# Side-chain changes in a minibinder for a heavy metal-responsive transcriptional regulator

The target is a heavy metal-responsive transcriptional regulator from Cyanophyceae, possibly a single domain of it.

Target sequence: MKIGELSSKSQVPIKTIRYYEEIGLLPVPERTEGHFRLFPSETIERLLFIKRLQMLGLSLQEVKECLAVFDRGELPCAELRVKLERHIKATDLQIQELTALRQQLYDTLQNWDENPQPQANIICPNLQI

Starting binder: GSFSDAERRRLERRQARRQLALLRIERRRFYQALQERLQESDDDDDDDDDEDLQRLRAFHQYYERKFERLQRLAQ

All structures and binding effects described here come from prediction, not measurement.

## Design 1: R18I/D45M

R18I/D45M outperforms the starting binder in silico and becomes the reference, the best design so far and the base for further changes. In the binder's first helix, R18 packs on target L101 and hydrogen-bonds to Q104; isoleucine instead lies against L93, Q94 and E97. In the loop, D45 only grazes target R18, whereas M45 hydrogen-bonds to it through the backbone. Binder R24 also exchanges a hydrogen bond with target H87 for one with the G57 backbone. Better nonpolar packing may help, though neither change is tested alone.

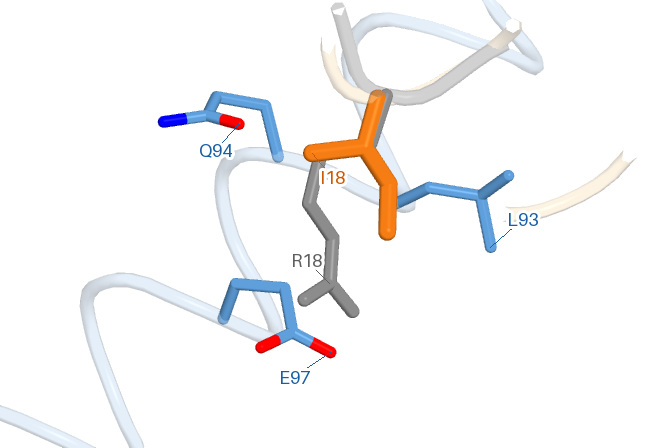
R18I near target L93, Q94 and E97, with the old binder overlaid on the new pose, the old side chain gray, the new one orange and target residues blue. Dashes in these pictures mark polar contacts in a single prediction; a bond that most other predictions lack is treated as absent in the text.

## Design 2: A21I/L38F/S41G

A21I/L38F/S41G is predicted to destabilize the complex severely. In the reference, first-helix residues A21 and L38 rest on target A90 and P13, while loop residue S41 brushes K15. The variant cannot be placed reliably on the target. Larger side chains may crowd the two helical sites, and glycine may loosen the loop.

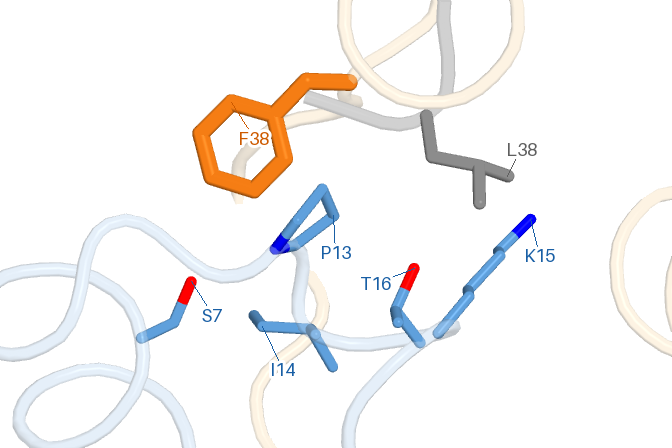
L38F beside target S7, P13, I14, K15 and T16.

## Design 3: R28I/F67S

With R28I/F67S, predicted affinity is far lower, and no dependable binding geometry emerges. Binder R28, in the first helix, packs on target M55 and hydrogen-bonds to its backbone, which an isoleucine side chain cannot do. F67, in the second helix, covers target S59 with a ring that serine lacks. Either loss could matter.

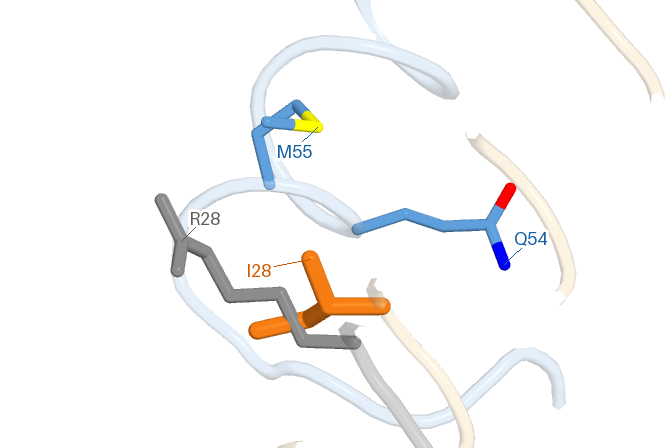
R28I with target Q54 and M55.

## Design 4: Q39L/D42N

Q39L/D42N is predicted to boost binding and becomes the reference. Late in the binder's first helix, Q39 touches target P13, and leucine extends that packing to Q11. In the loop, N42 preserves the aspartate's contact with target I14 and adds hydrogen bonds to S7 and the I14 backbone. Unlike a carboxylate, an amide can donate hydrogen bonds as well as accept them, which plausibly suits this site.

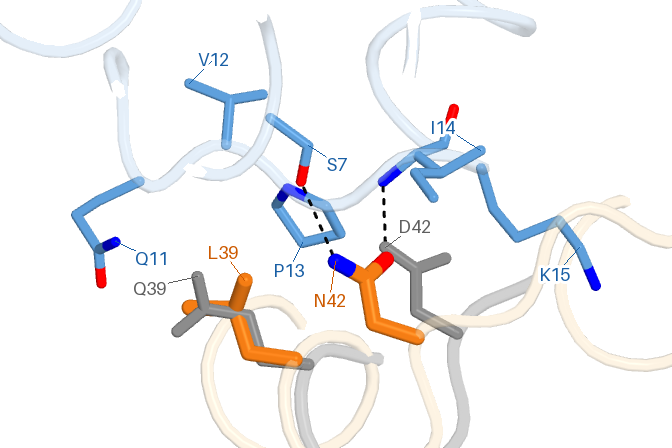
D42N and Q39L near target S7, Q11, V12, P13, I14 and K15.

## Design 5: D46I/D52Q/L56T

The predicted effect of D46I/D52Q/L56T is strongly negative, leaving the binder's position uncertain. Loop residue D46 forms salt bridges with target R18 and R37. In the second helix, D52 lies against target K15, and L56 against K15 and Y19. Removing two acids beside a basic patch is a likely cost, and the more polar threonine may add to it.

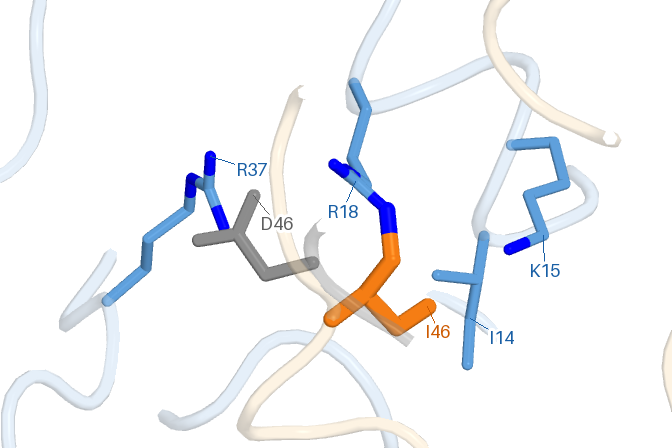
D46I among target I14, K15, R18 and R37.

## Design 6: L39N/F67Y

L39N/F67Y underperforms the reference by a wide margin in silico and yields no trustworthy pose. Asparagine replaces the leucine packed on target Q11 and P13, while tyrosine adds a hydroxyl to the ring against target S59. Both contacts may prefer nonpolar side chains, although one poor fit could account for the result.

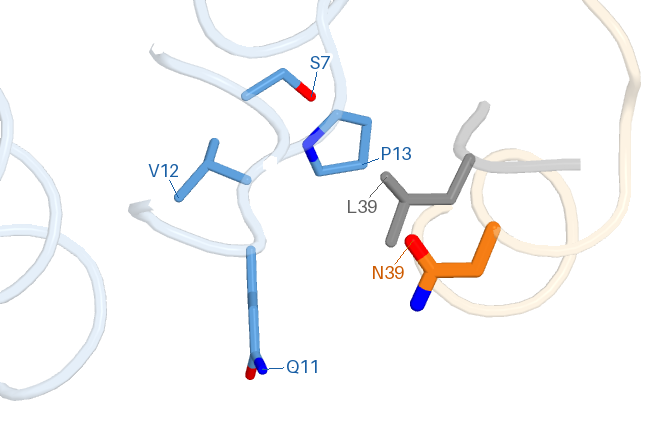
L39N facing target S7, Q11, V12 and P13.

## Design 7: Q35R/H60Y

Q35R/H60Y is predicted to diminish binding sharply. First-helix Q35 packs on target P13 and T16 and hydrogen-bonds to T16. Arginine keeps the P13 contact but bonds to the Q11 backbone instead, bringing its positive charge close to target K51. In the second helix, Y60 retains the histidine's packing on target Y19 and L60 and adds a hydrogen bond to Q54. These contacts cast more suspicion on the arginine, through charge repulsion and the loss of T16.

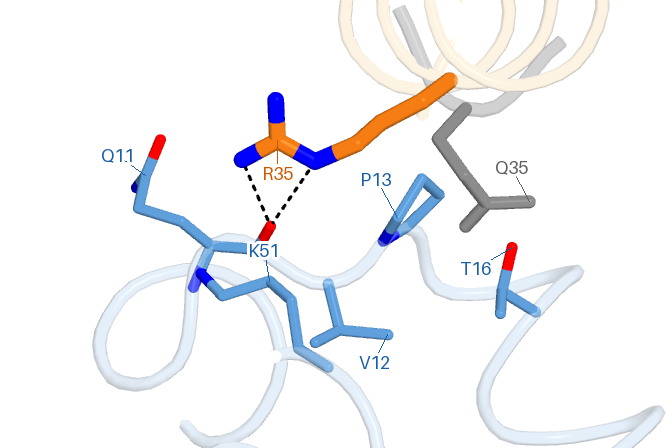
Q35R near target Q11, V12, P13, T16 and K51.

## Design 8: R24F/R57M/E64I

For R24F/R57M/E64I, predicted affinity is much lower, with no reliable placement. Binder R24 packs on target G57 and H87, hydrogen-bonds to the G57 backbone and pairs with E62. In the second helix, R57 lies on target Y19 and pairs with E22, while E64 accepts hydrogen bonds from the L60 and Q61 backbone. Nonpolar side chains can supply none of these polar interactions, which probably explains the drop.

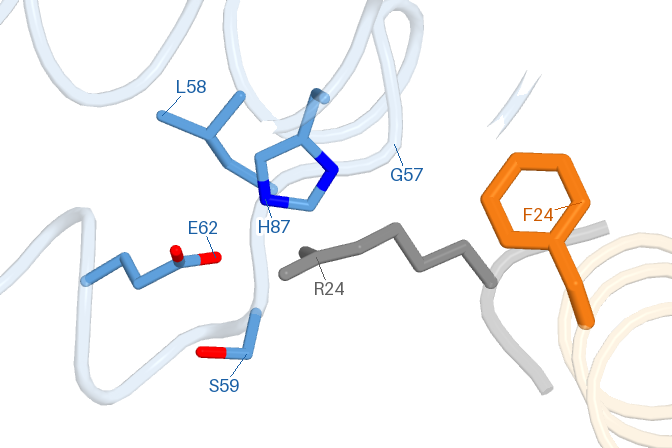
R24F with target G57, L58, S59, E62 and H87.

## Design 9: I18R/M45D/D50S

I18R/M45D/D50S underperforms the reference in silico. Restoring binder R18 trades packing on target L93, Q94 and E97 for a salt bridge to E97, and binder R14 loses its own bridge to that glutamate. In the loop, D45 pairs with target K15 and R18 in place of the methionine's backbone bond, but S50 gives up the aspartate's salt bridge to K15. The new ion pairs apparently do not make up for the losses.

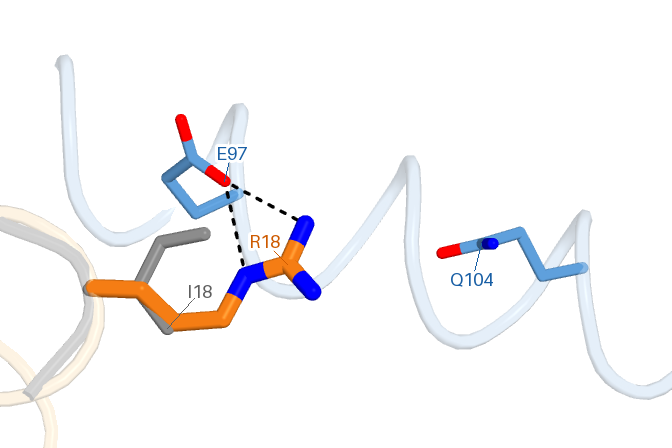
I18R near target E97 and Q104, with the old binder overlaid on the new pose.

## Design 10: L22A/R24N

L22A/R24N is predicted to destabilize the complex greatly, and its pose is unresolved. Both changes shorten first-helix side chains. Alanine removes most of the surface that L22 sets against target Q94. Asparagine is polar but lacks the charge, and probably the reach, with which R24 engages target E62 and G57.

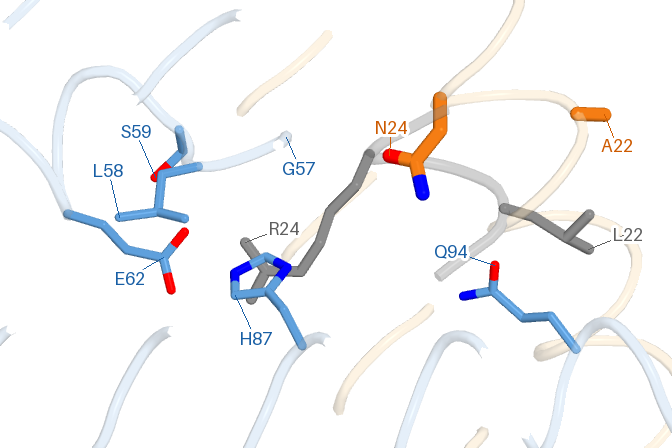
R24N and L22A near target G57, L58, S59, E62, H87 and Q94.

## Design 11: I25K/Y31N

I25K/Y31N has a large negative predicted effect and gives no credible docked structure. In the first helix, I25 makes only glancing contact with target Q94, so its contacts say little about the lysine. Y31 packs on target Q54 and hydrogen-bonds to Y20 and Q54, and asparagine is probably too short to fill that space.

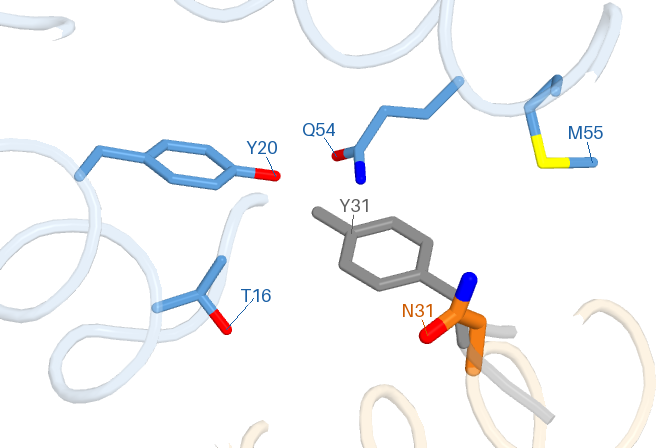
Y31N beside target T16, Y20, Q54 and M55.

## Design 12: L39K/E64K

Predicted affinity is far lower with L39K/E64K, and the binder again lacks a well-defined position. One lysine puts charge where L39 packs on target Q11 and P13. The other replaces E64, which rests on target S59 and L60 and bonds to the L60 and Q61 backbone. Lysine cannot accept hydrogen bonds from backbone NH groups, a shortcoming it shares with the isoleucine of design 8.

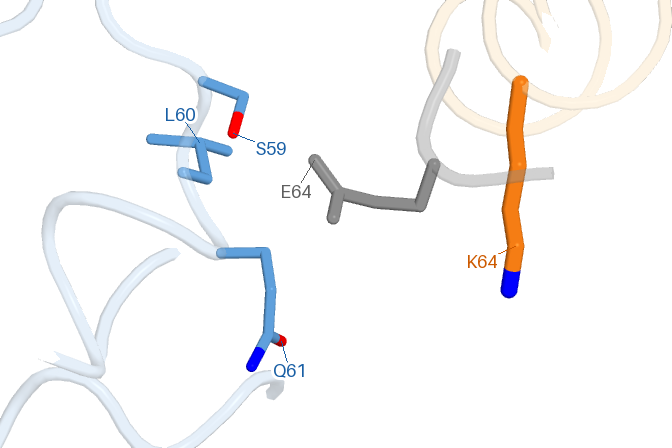
E64K with target S59, L60 and Q61.

## Design 13: D43N/M45D

D43N/M45D is predicted to stabilize the complex and becomes the reference. In the binder loop, N43 replaces a salt bridge to target K15 with a hydrogen bond. D45 keeps the methionine's backbone bond to target R18, and binder R28 gains one to the backbone of target M55. These modest shifts do not clearly explain the gain. They do suggest that methionine is dispensable, making I18 the likelier contributor in design 1.

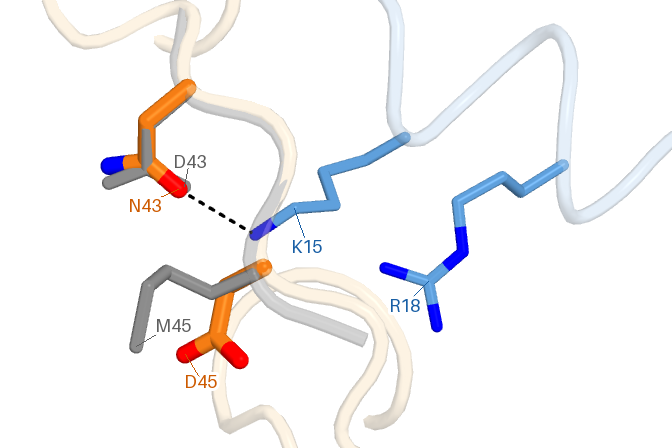
D43N and M45D near target K15 and R18.

## Design 14: H60G/F67M

H60G/F67M is predicted to diminish binding greatly. Without the histidine ring, binder position 60 loses target L60 and scarcely reaches Y19. M67 finds no stable contact to replace the phenylalanine's packing on target S59. Farther away, binder I18 leaves target L93 and E97. Both rings may help seat the second helix, and glycine may also weaken the helix itself.

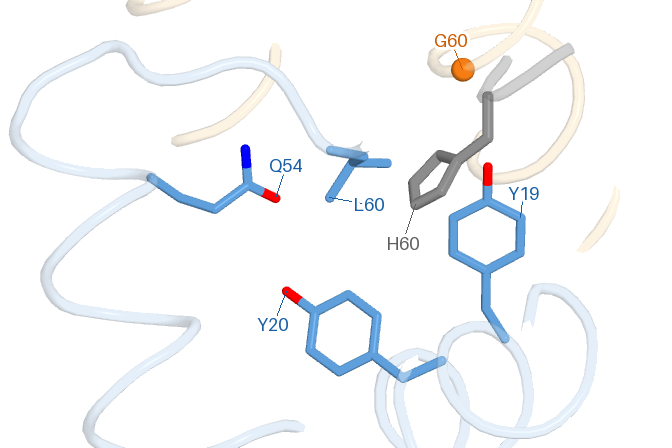
H60G among target Y19, Y20, Q54 and L60.

## Design 15: R14K/L38F/L39F

R14K/L38F/L39F underperforms heavily in silico, with no convincing pose. First-helix R14 packs on target L93 and pairs with E97; lysine preserves the charge but has less reach. Binder L38 and L39 both lie against target P13, where phenylalanine may be too bulky. L38F also appears in design 2, but neither design isolates it.

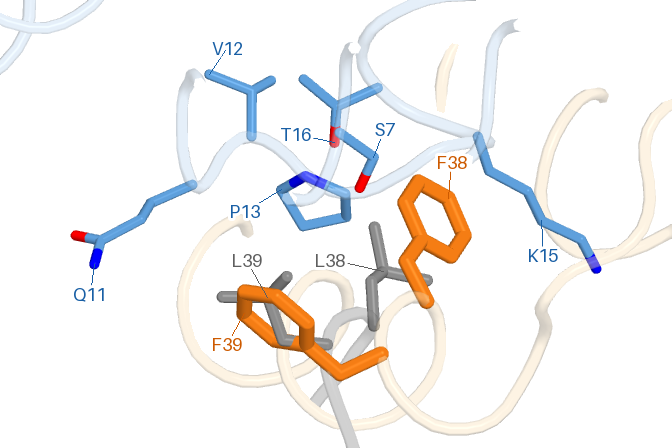
L39F and L38F near target S7, Q11, V12, P13, K15 and T16.

## Design 16: R27F/L56V/H60Y

The predicted effect of R27F/L56V/H60Y is positive, and it becomes the reference. In the first helix, F27 exchanges the arginine's hydrogen bond to target Q54 for packing on Q54 and G57. V56 maintains the leucine's contacts with target K15, T16 and Y19. Y60 extends the histidine's packing from target Y19 and L60 to Y20 and Q54, and hydrogen-bonds to the latter two as binder Y31 gives up those bonds.

Broader aromatic packing may underlie the gain, though no change can be credited alone. The tolerance of Y60 here strengthens the case against Q35R in design 7.

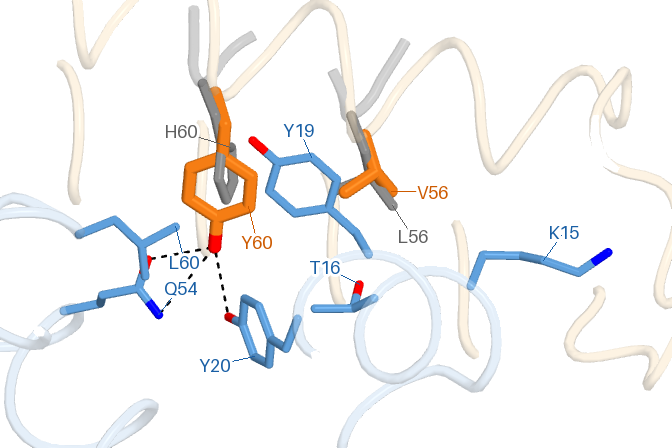
H60Y and L56V with target K15, T16, Y19, Y20, Q54 and L60.

## Design 17: L53M/Q71R

L53M/Q71R leaves predicted affinity essentially unchanged, and the reference stays. In the second helix, M53 packs on target K15, R18 and Y19 just as leucine does. R71 replaces the glutamine's hydrogen bond to target E62 with salt bridges to E62 and E65, but also approaches K83. Attraction and repulsion may roughly cancel.

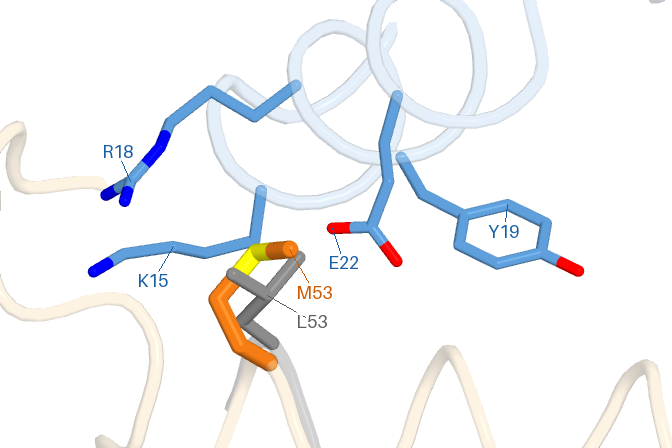
L53M beside target K15, R18, Y19 and E22.

## Design 18: R24S/D52E

R24S/D52E is predicted to destabilize the complex markedly. Binder S24 holds none of the arginine's contacts with target G57, E62 and H87, whereas E52 still packs on target K15 as the aspartate does. The serine is the likelier cause, consistent with the large predicted losses in the designs carrying R24F and R24N.

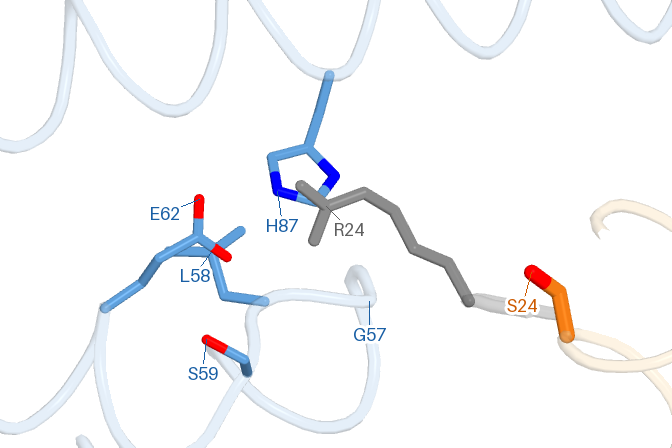
R24S with target G57, L58, S59, E62 and H87.

## What the predictions favor

Design 16 is the best overall. It carries R18I/R27F/Q39L/D42N/D43N/L56V/H60Y, has a confidently modelled interface and far outperforms the starting binder in silico.

Final binder: GSFSDAERRRLERRQARIQLALLRIEFRRFYQALQERLLESNNDDDDDDDEDLQRVRAFYQYYERKFERLQRLAQ

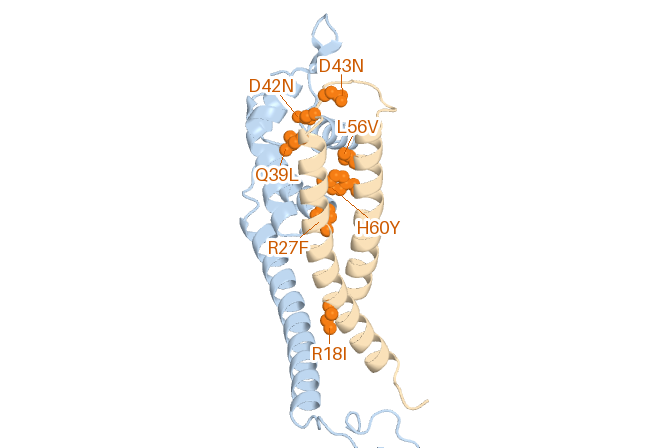
The final complex, with the target pale blue, the binder pale orange and side chains that differ from the start as orange spheres.

Because the changes come in groups, each positional preference is an inference. Along the binder's first helix, the predictions favor isoleucine at 18 against target L93 and E97, a small residue at 21 against A90, and leucines at 38 and 39 against P13. Arginines at 24 and 28 reach the target backbone at G57 and M55, with R24 also pairing with E62. Glutamine at 35 suits target T16.

Aromatic rings at binder positions 27, 31 and 60 gather around target Q54, and phenylalanine at 67 covers S59. The second helix also presents aliphatic side chains at 53 and 56 to target Y19, arginine at 57 to E22, and glutamate at 64 to the L60 and Q61 backbone. In the binder loop, amides at 42 and 43 supply hydrogen bonds, while acids at 46, 48 and 50 complement the target's basic patch of K15, R18, R31 and R37.

The predictions argue against replacing binder R24 or E64, shrinking the aromatic contacts, stripping acids from positions 46 and 50, bringing positive charge near target K51, or setting bulky rings or lysine against target P13.